# Fitting a Nanobody to a DUF5655 Domain

## The starting design and how it sits

The target is a DUF5655 domain-containing protein from unclassified Archaea, and the sequence shown may be only one of its domains. The binder is a nanobody of 120 residues, which meets its target mainly through three loops, CDR1, CDR2 and CDR3. Structures and changes in binding alike come from a prediction model; nothing here is measured in a laboratory. Numbering simply runs along each chain, not by an antibody scheme.

Target sequence: MWKCPKCRREFLKTKQTHSCNVYPLENHFKNKEYAEKIFKKLVQKIKAFGKVKIDSVQCCIHLVDKSTFAAVWPQKTGLKMDFRLNYDMNNPRIMKKIKMSKNAYLYYLEISTENDIDKELLKWIKESRQRNA

Starting nanobody: QVQLQESGGGSVQAGGSLRLSCVASGSISIIMMDDWYRQAPGKQRELVAGIIYGYLKFYGDFVKGRFTISRDNAKNTVYLQMDSLKPEDTAVYYCAAMALSPGRPLRDYWGHGTQVTVSS

A model of the two together, with the target as the first chain:
Amino acid sequence: MWKCPKCRREFLKTKQTHSCNVYPLENHFKNKEYAEKIFKKLVQKIKAFGKVKIDSVQCCIHLVDKSTFAAVWPQKTGLKMDFRLNYDMNNPRIMKKIKMSKNAYLYYLEISTENDIDKELLKWIKESRQRNA
Amino acid sequence: QVQLQESGGGSVQAGGSLRLSCVASGSISIIMMDDWYRQAPGKQRELVAGIIYGYLKFYGDFVKGRFTISRDNAKNTVYLQMDSLKPEDTAVYYCAAMALSPGRPLRDYWGHGTQVTVSS
Repeated sequence: MWKCPKCRREFLKTKQTHSCNVYPLENHFKNKEYAEKIFKKLVQKIKAFGKVKIDSVQCCIHLVDKSTFAAVWPQKTGLKMDFRLNYDMNNPRIMKKIKMSKNAYLYYLEISTENDIDKELLKWIKESRQRNA
Repeated sequence: QVQLQESGGGSVQAGGSLRLSCVASGSISIIMMDDWYRQAPGKQRELVAGIIYGYLKFYGDFVKGRFTISRDNAKNTVYLQMDSLKPEDTAVYYCAAMALSPGRPLRDYWGHGTQVTVSS
């Protein structure tokens, strides 16, 4: 894990290429008002179990505690999201699974409605957040 | 050092309105988030409203359109407009901010709270 000395963002690779600039949060939701609605609910639910920083960068929106525990890409139909767990699992909601290392897995899914922000998803996000504490 | 101070609390009859203010003082570079929380006796603290980068507003489910969060950047003040108040809104209301100060990492700051009492 490497922390940029200038912006204090954290990355897996030492001296990871990135922009230290903040990208306007509203630009991620231009013409994606439905995704904005879903994102508001997501943040509300996440804040119920802890503090979260919202770091808006060019590619996406990072959810951060000590380090990034999730990333969000607004779509016209909802949100694409990733999170990280220290165990392998199979679940029909998972669109893509990447083994990052022996004890690190990256999972992608979509959030199409507010009802998709359920106990199961919040459990995974909470676990992802806790592994960075 | 950054300090948060709530004001605007008090007693009001059901159906009434109050406007809470939270003034931030000290050296502040960026405020990333502003939140209002509340805590009634014997209950857990709960999120009332928040605003991200002064742009994206969100509310606890119990608010049901009755409260509005806003921010005045020039005064470093966040507001909670509370309308259609109910006795169950009786609580101590706290403001919180996640902010970056010069030479310091991003930190959480909390106010001391202001009492809101709604009588039937």

In the modelled complex, the nanobody covers a target surface rich in lysine, with nonpolar patches between the charges. In CDR2, Ile52, Tyr55 and Leu56 lie against the target's Leu25, and Phe58 rests on Val43, Gln44 and Lys47. Tyr53 touches Val22 and hydrogen-bonds to the backbone of Ile54. Acidic binder residues face the lysines: Asp35 in CDR1 pairs with Lys47, Asp61 with Lys41 and Lys45, and Asp108 in CDR3 with Lys51. Met98 and Leu106, also in CDR3, lie on Lys53.

Each trial changes the template, meaning the best design so far, and a mutation is kept only if the prediction improves.

## The end of CDR2 and the base of CDR3

Trial 1: What does Y59L do at the end of CDR2, where Tyr59 only grazes the target's Gln44?

Prediction: binding is essentially unchanged, and the template stays as it is. Leu59 makes the same faint contact, while the binder's Tyr53 now also touches Ile54. With so little contact at stake, a small effect is unsurprising.

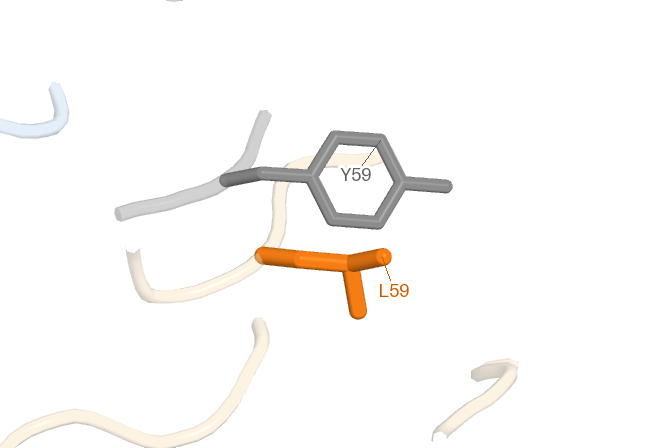
Close-up of Y59L, with the old side chain in gray and the new one in orange; no target residue, which would be blue, is close enough to be drawn. Only one of the repeated predictions is pictured each time, with dashes for its possible hydrogen bonds; some don't hold up in repeat predictions, and the text doesn't count them.

Trial 2: What happens with M98D in CDR3, where Met98 lies against the target's Lys53?

Prediction: the mutant is predicted to bind more tightly, and it becomes the template. Asp98 still touches Lys53. Elsewhere, Tyr53 gains contact with Ile54, and Leu56 with Phe29. The likely reason is charge: an acidic side chain suits a neighborhood of lysines better than a nonpolar one.

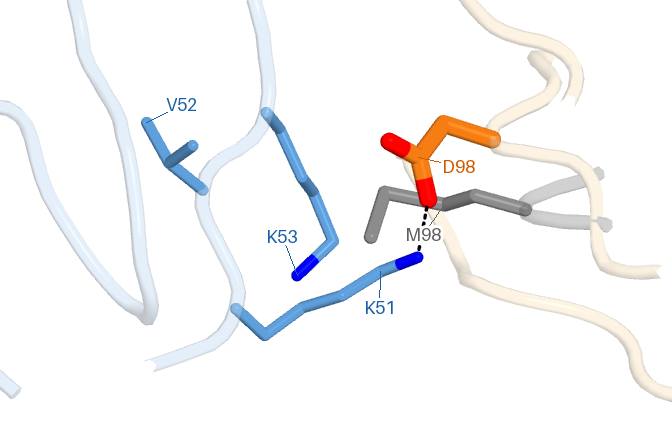
Close-up of M98D with the target's Lys51, Val52 and Lys53.

Trial 3: How does F58V fare in CDR2, where the Phe58 ring covers the target's Val43, Gln44 and Lys47?

Prediction: a large gain, so Val58 joins the template. It touches Lys40 and Gln44. Around it, Met33 reaches Lys53, Leu47 reaches Gln44, and Tyr37 now hydrogen-bonds to the backbone of Lys47 instead of its side chain. Leu56 gives up Leu25 and Phe29. Perhaps a mid-sized side chain fits here better than a bulky ring.

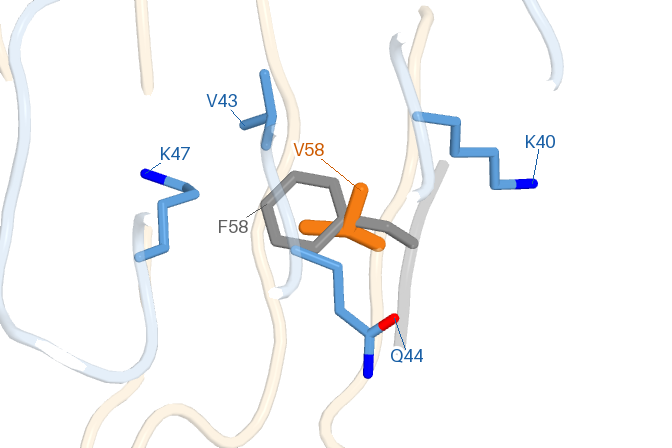
Close-up of F58V with the target's Lys40, Val43, Gln44 and Lys47.

## CDR1, CDR2 and CDR3 changed together

Trial 4: What do D35L + Y55F + V58L do together? Asp35 forms salt bridges with the target's Lys47 and Lys51. Tyr55 touches Leu25, Glu26 and Glu36, with a hydrogen bond to Glu36, and Val58 sits on Lys40 and Gln44.

Prediction: the trio is strongly disfavored by the calculation, and the template stands. The model finds no reliable placement for the mutant, so there are no new contacts to read. Losing the negative charge opposite two lysines probably hurts, but the trial cannot divide the blame among the three.

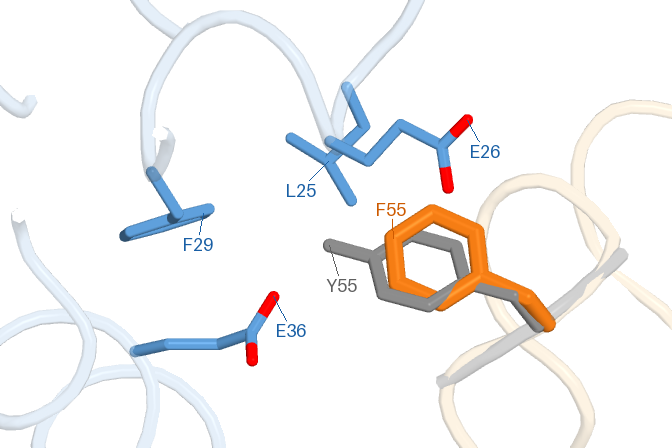
Close-up of Y55F, laid onto the earlier design's pose, with the target's Leu25, Glu26, Phe29 and Glu36.

Trial 5: What about I52Y + Y59T + L106F? Ile52 touches the target's Leu25, Val43 and Ile54; Tyr59 hydrogen-bonds to Gln44 through its own backbone; Leu106 lies on Lys53.

Prediction: no meaningful change, so the template is kept. Tyr52 covers Val43, Lys47 and Ile54, Thr59 keeps the backbone bond, and Phe106 adds Asp55 to Lys53. Leu56 regains Leu25, but Tyr37 loses its bond to the backbone of Lys47, and Leu47 loses Gln44. Gains and losses may roughly cancel.

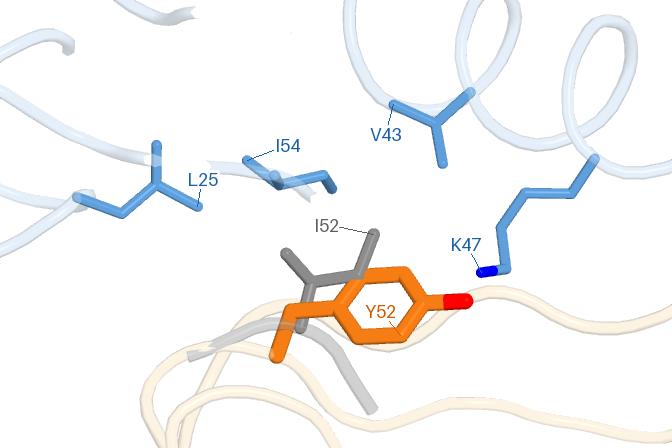
Close-up of I52Y with the target's Leu25, Val43, Lys47 and Ile54.

## The tip of CDR3 and the heart of CDR2

Trial 6: Does P105R matter at the tip of CDR3, where Pro105 brushes the target's Glu10?

Prediction: the mutant is expected to bind about as well as the template, which does not change. Arginine could in principle pair with an acidic residue such as Glu10, but Arg105 shows no lasting contact with the target.

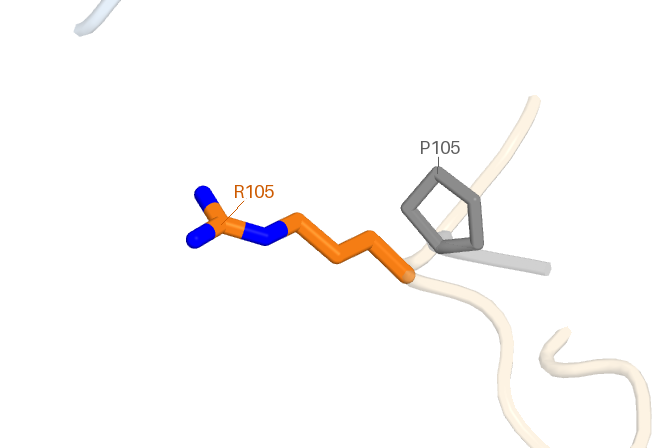
Close-up of P105R, with the old binder laid onto the new pose; no target residue is close enough to be drawn.

Trial 7: What does R104G do next door, where Arg104 comes near the target's Arg8?

Prediction: the calculation sees no real difference, and the mutation is not carried forward. Gly104 has no lasting contact. Little seems to be lost, as two positively charged side chains have no attraction to offer each other.

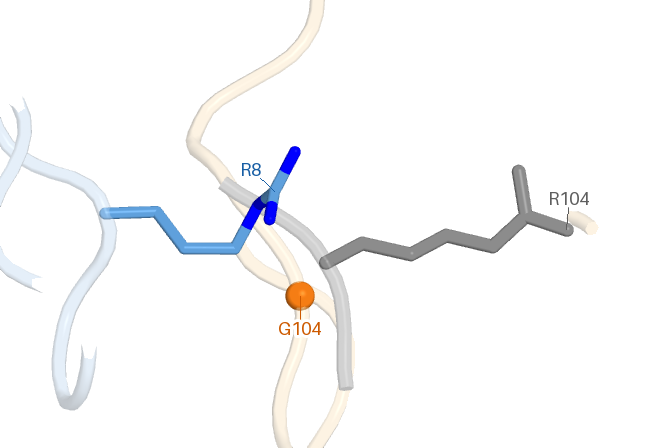
Close-up of R104G with the target's Arg8.

Trial 8: How does I52P behave in CDR2, where Ile52 touches the target's Leu25, Val43 and Ile54?

Prediction: the mutation is expected to hurt, and Ile52 stays. Pro52 keeps only Ile54. Leu56 picks up Leu25 and Val58 picks up Val43, while Leu47 loses Gln44. Proline's smaller side chain probably covers too little of the nonpolar surface.

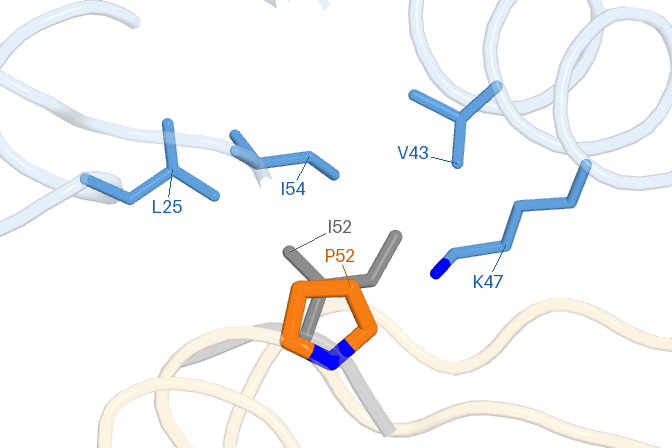
Close-up of I52P with the target's Leu25, Val43, Lys47 and Ile54.

Trial 9: What follows from L100S in CDR3, where Leu100 lightly touches the target's Arg9 and Val22?

Prediction: the mutant is predicted to bind more weakly, so the template keeps its leucine. Ser100 holds no lasting contact. A small polar side chain is likely a poorer partner for nonpolar Val22.

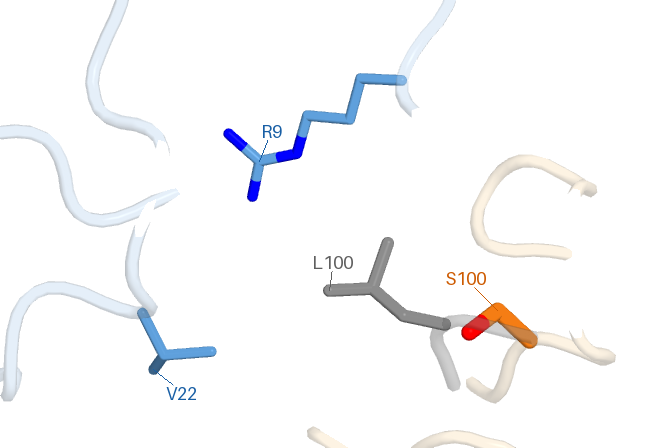
Close-up of L100S with the target's Arg9 and Val22.

Trial 10: What does Y53L do in the middle of CDR2? Tyr53 touches the target's Leu25, Ile54 and Ser56, and hydrogen-bonds to the backbones of Ile54 and Ser56.

Prediction: a large loss, and the template is unchanged. Leu53 still touches Leu25 and Ser56, but both hydrogen bonds are gone. Met33 also loses Lys53, and Leu47 loses Gln44, though Leu56 gains Leu25. Leucine is nonpolar but has no hydroxyl group, which probably explains much of the damage.

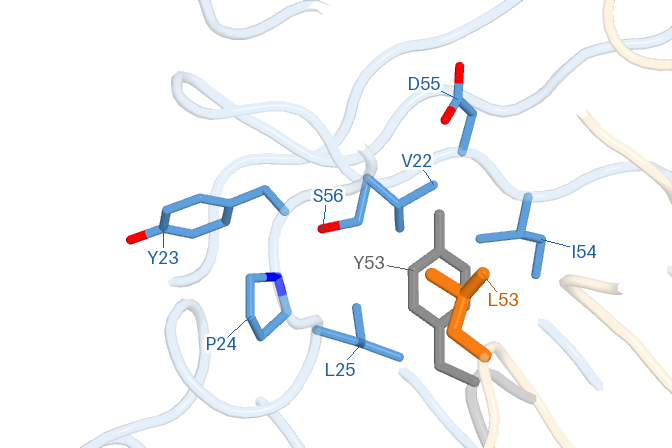
Close-up of Y53L with the target's Val22, Tyr23, Pro24, Leu25, Ile54, Asp55 and Ser56.

## From the edge of CDR2 to the tip of CDR3

Trial 11: What do K57I + G103S + R104G do together? Lys57 in CDR2 grazes the target's Lys40, Gly103 comes near Arg8 and Glu10, and Arg104 comes near Arg8.

Prediction: the combination is favored by the calculation, and all three mutations enter the template. Ile57 hydrogen-bonds to Lys40 through its backbone, while Ser103 and Gly104 have no lasting contact. Leu100 settles on Val22, but Ile52 gives up Leu25 and Val43, and Leu47 gives up Gln44. Removing a positive charge beside Lys40 may help. R104G alone changes little in trial 7, but K57I and G103S are never separated.

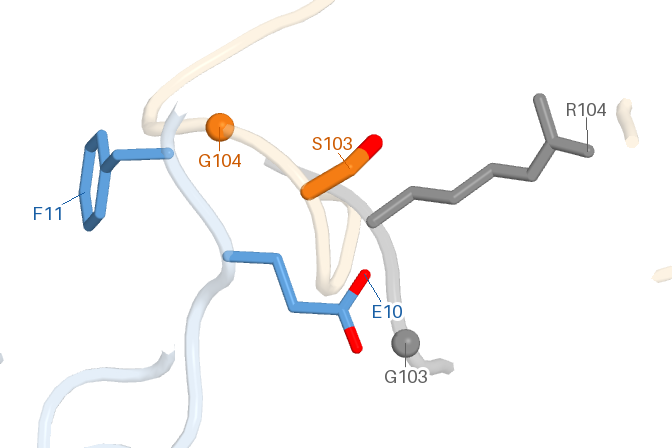
Close-up of G103S and R104G, with the old binder laid onto the new pose and the target's Glu10 and Phe11.

Trial 12: Does R107T matter in CDR3, where Arg107 lightly touches the target's Lys53?

Prediction: binding holds steady, and Arg107 remains in the template. Thr107 makes the same light contact. The charge removed here seems to count for little.

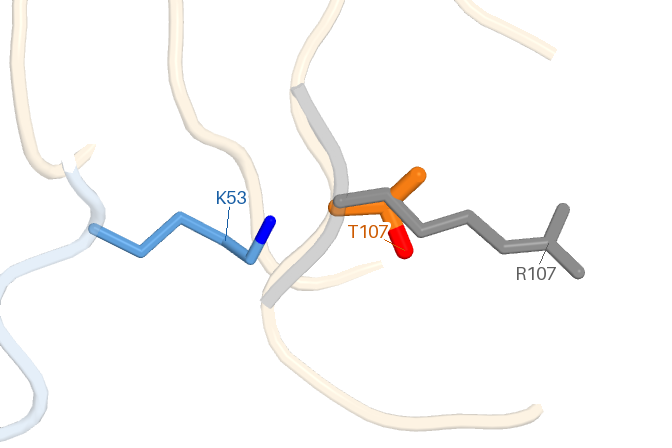
Close-up of R107T, with the old binder laid onto the new pose and the target's Lys53.

Trial 13: What does V58G do in CDR2, where Val58 now lies on the target's Gln44 and Lys47?

Prediction: the mutant is predicted to bind far more weakly, and Val58 stays. Gly58 has no lasting contact. Tyr37 loses its hydrogen bonds to the backbones of Lys47 and Lys51 and its contact with Gly50. Ile52 regains Leu25 and Val43, and Asp61 pairs with Lys41, yet these do not compensate. Glycine has no side chain to fill the space, a likely cause.

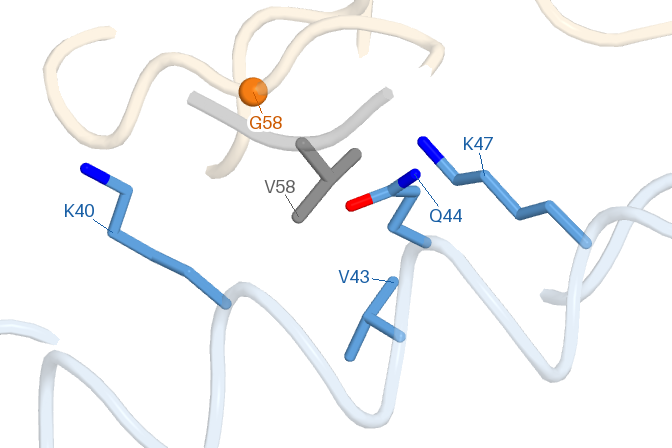
Close-up of V58G with the target's Lys40, Val43, Gln44 and Lys47.

Trial 14: How does Y55I fare in CDR2, where Tyr55 touches the target's Leu25, Glu26 and Glu36 and hydrogen-bonds to Glu36?

Prediction: a clear loss, so the template keeps Tyr55. Ile55 still touches Leu25 and Glu26 but loses Glu36 altogether, while Ile52 gains Val43. Isoleucine cannot replace the hydrogen bond, which probably matters.

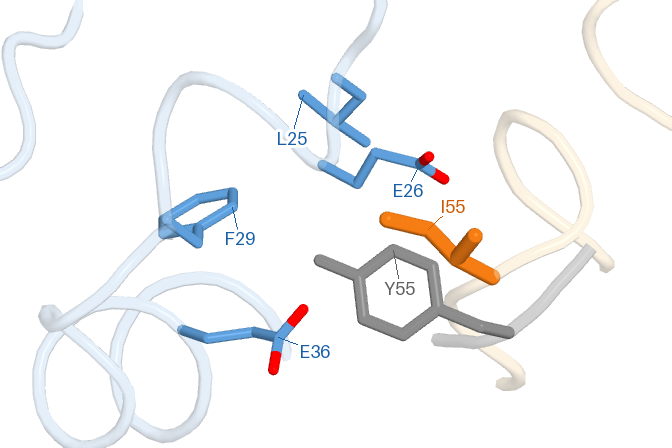
Close-up of Y55I with the target's Leu25, Glu26, Phe29 and Glu36.

Trial 15: What does Y59L, first seen in trial 1, do on the present template, where the backbone of Tyr59 hydrogen-bonds to the target's Gln44?

Prediction: this time the mutation is disfavored, and Tyr59 stays. Leu59 keeps the backbone bond, and Ile52 even gains Val43, so the contacts do not explain the loss.

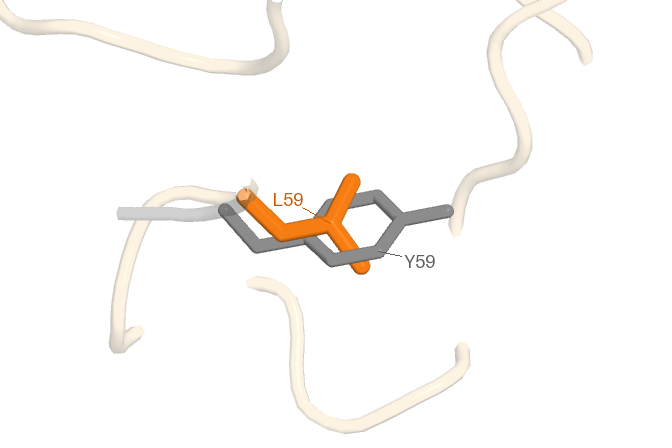
Close-up of Y59L on the later template; no target residue is close enough to be drawn.

Trial 16: What does Y53V do? Tyr53 now touches the target's Val22, Leu25, Ile54 and Ser56, and hydrogen-bonds to the backbones of Ile54 and Ser56.

Prediction: binding is expected to suffer badly, and the template stands. Val53 has no lasting contact. Tyr37 loses its bonds to the backbones of Lys47 and Lys51, and Leu56 loses Glu36. New contacts from Ile52 to Leu25, Asp98 to Lys53 and Leu100 to Arg9 do not make up for this. Valine is probably too small, and it cannot form tyrosine's hydrogen bonds.

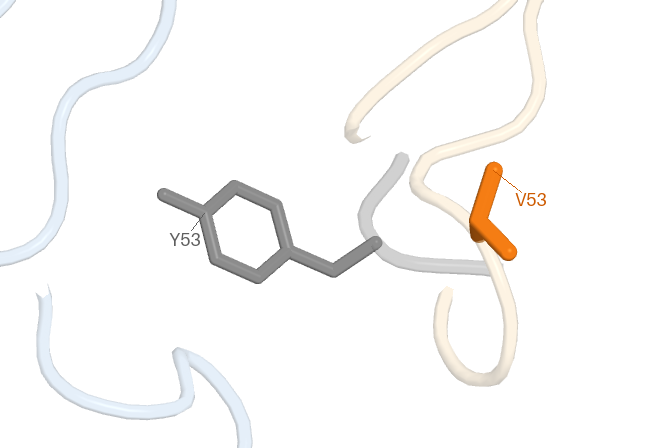
Close-up of Y53V, with the old binder laid onto the new pose; no target residue is close enough to be drawn.

## CDR1 at the strand, and CDR2 with CDR3

Trial 17: What does M33F do in CDR1, where Met33 touches the target's Lys53 and Ile54?

Prediction: a severe loss, so Met33 is kept. Phe33 touches the same two residues. Ile52 gains Val43, while Asp108 loses its contact with Lys53. The bulkier ring may disturb its surroundings, but the contacts alone do not account for so large a drop.

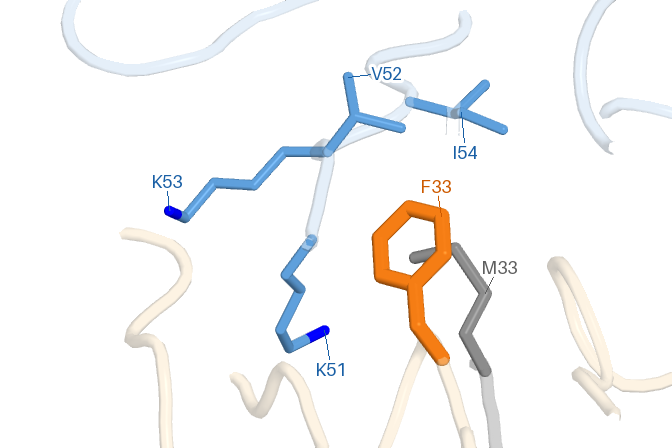
Close-up of M33F with the target's Lys51, Val52, Lys53 and Ile54.

Trial 18: What do V58Y + S101W + S103K do together? Val58 lies on the target's Gln44 and Lys47, while Ser101 and Ser103 have no lasting contact.

Prediction: the trio is predicted to bind much more weakly, and the template remains. The whole pose shifts. Tyr58 covers Val43, Gln44 and Lys47, Trp101 finds no lasting contact, and Lys103 only grazes Asp55. Met33 gains Lys47, Leu47 gains Gln44 and Ile52 gains Leu25, but Tyr37 again loses its bonds to the target backbone. A large ring at position 58 may be part of the problem, though the three mutations are not separated.

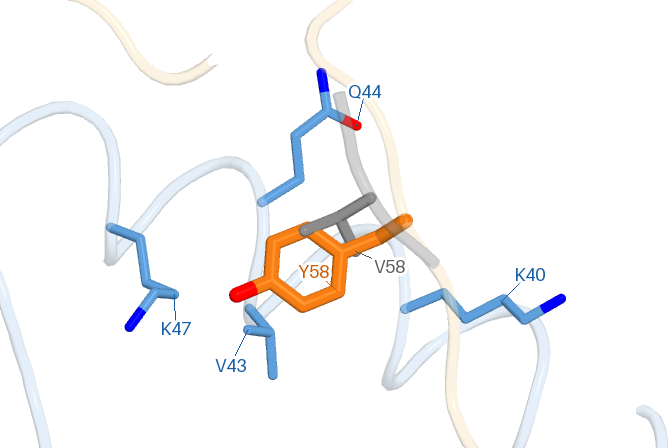
Close-up of V58Y with the target's Lys40, Val43, Gln44 and Lys47.

## The best design

The best design is the template from trial 11, carrying M98D + F58V + K57I + G103S + R104G. It is predicted to bind far more tightly than the starting design, and the model is confident of its interface, in which Asp98 now pairs with the target's Lys51.

Final nanobody: QVQLQESGGGSVQAGGSLRLSCVASGSISIIMMDDWYRQAPGKQRELVAGIIYGYLIVYGDFVKGRFTISRDNAKNTVYLQMDSLKPEDTAVYYCAADALSPSGPLRDYWGHGTQVTVSS

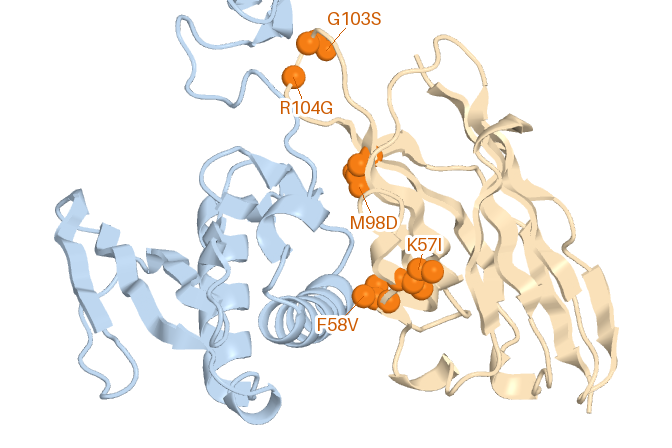
The whole final complex, with the target in pale blue, the binder in pale orange, and the side chains that differ from the start as orange spheres.

## What this target wants from a binder

The predictions favor tyrosine at positions 53 and 55, where a ring and a hydroxyl group work together. Tyr53 serves Val22, Leu25, Ile54 and Ser56; Tyr55 serves Leu25 and Glu36. Nonpolar replacements at either position lose hydrogen bonds and are predicted to bind more weakly.

Position 58 favors valine. Phenylalanine is worse and glycine much worse; leucine and tyrosine fail only in combinations, so the case against them is less certain.

The target's lysines favor acidic partners. M98D supports this directly. Asp35, Asp61 and Asp108 form salt bridges in the final model, but Asp35 is tested only within a losing trio, and the other two are never changed.

Nonpolar side chains suit positions 52 and 100. Proline at 52 and serine at 100 are disfavored, while tyrosine at 52 is tolerated within a neutral trio. Met33 is best left alone, since phenylalanine costs a great deal there.

The tip of CDR3, at 104, 105 and 107, appears forgiving, and changes there bring little by themselves. Position 57 may prefer a residue without positive charge, but that evidence comes from a combination. Tyr59 is a reminder to retest: its change to leucine is neutral on one template and harmful on another.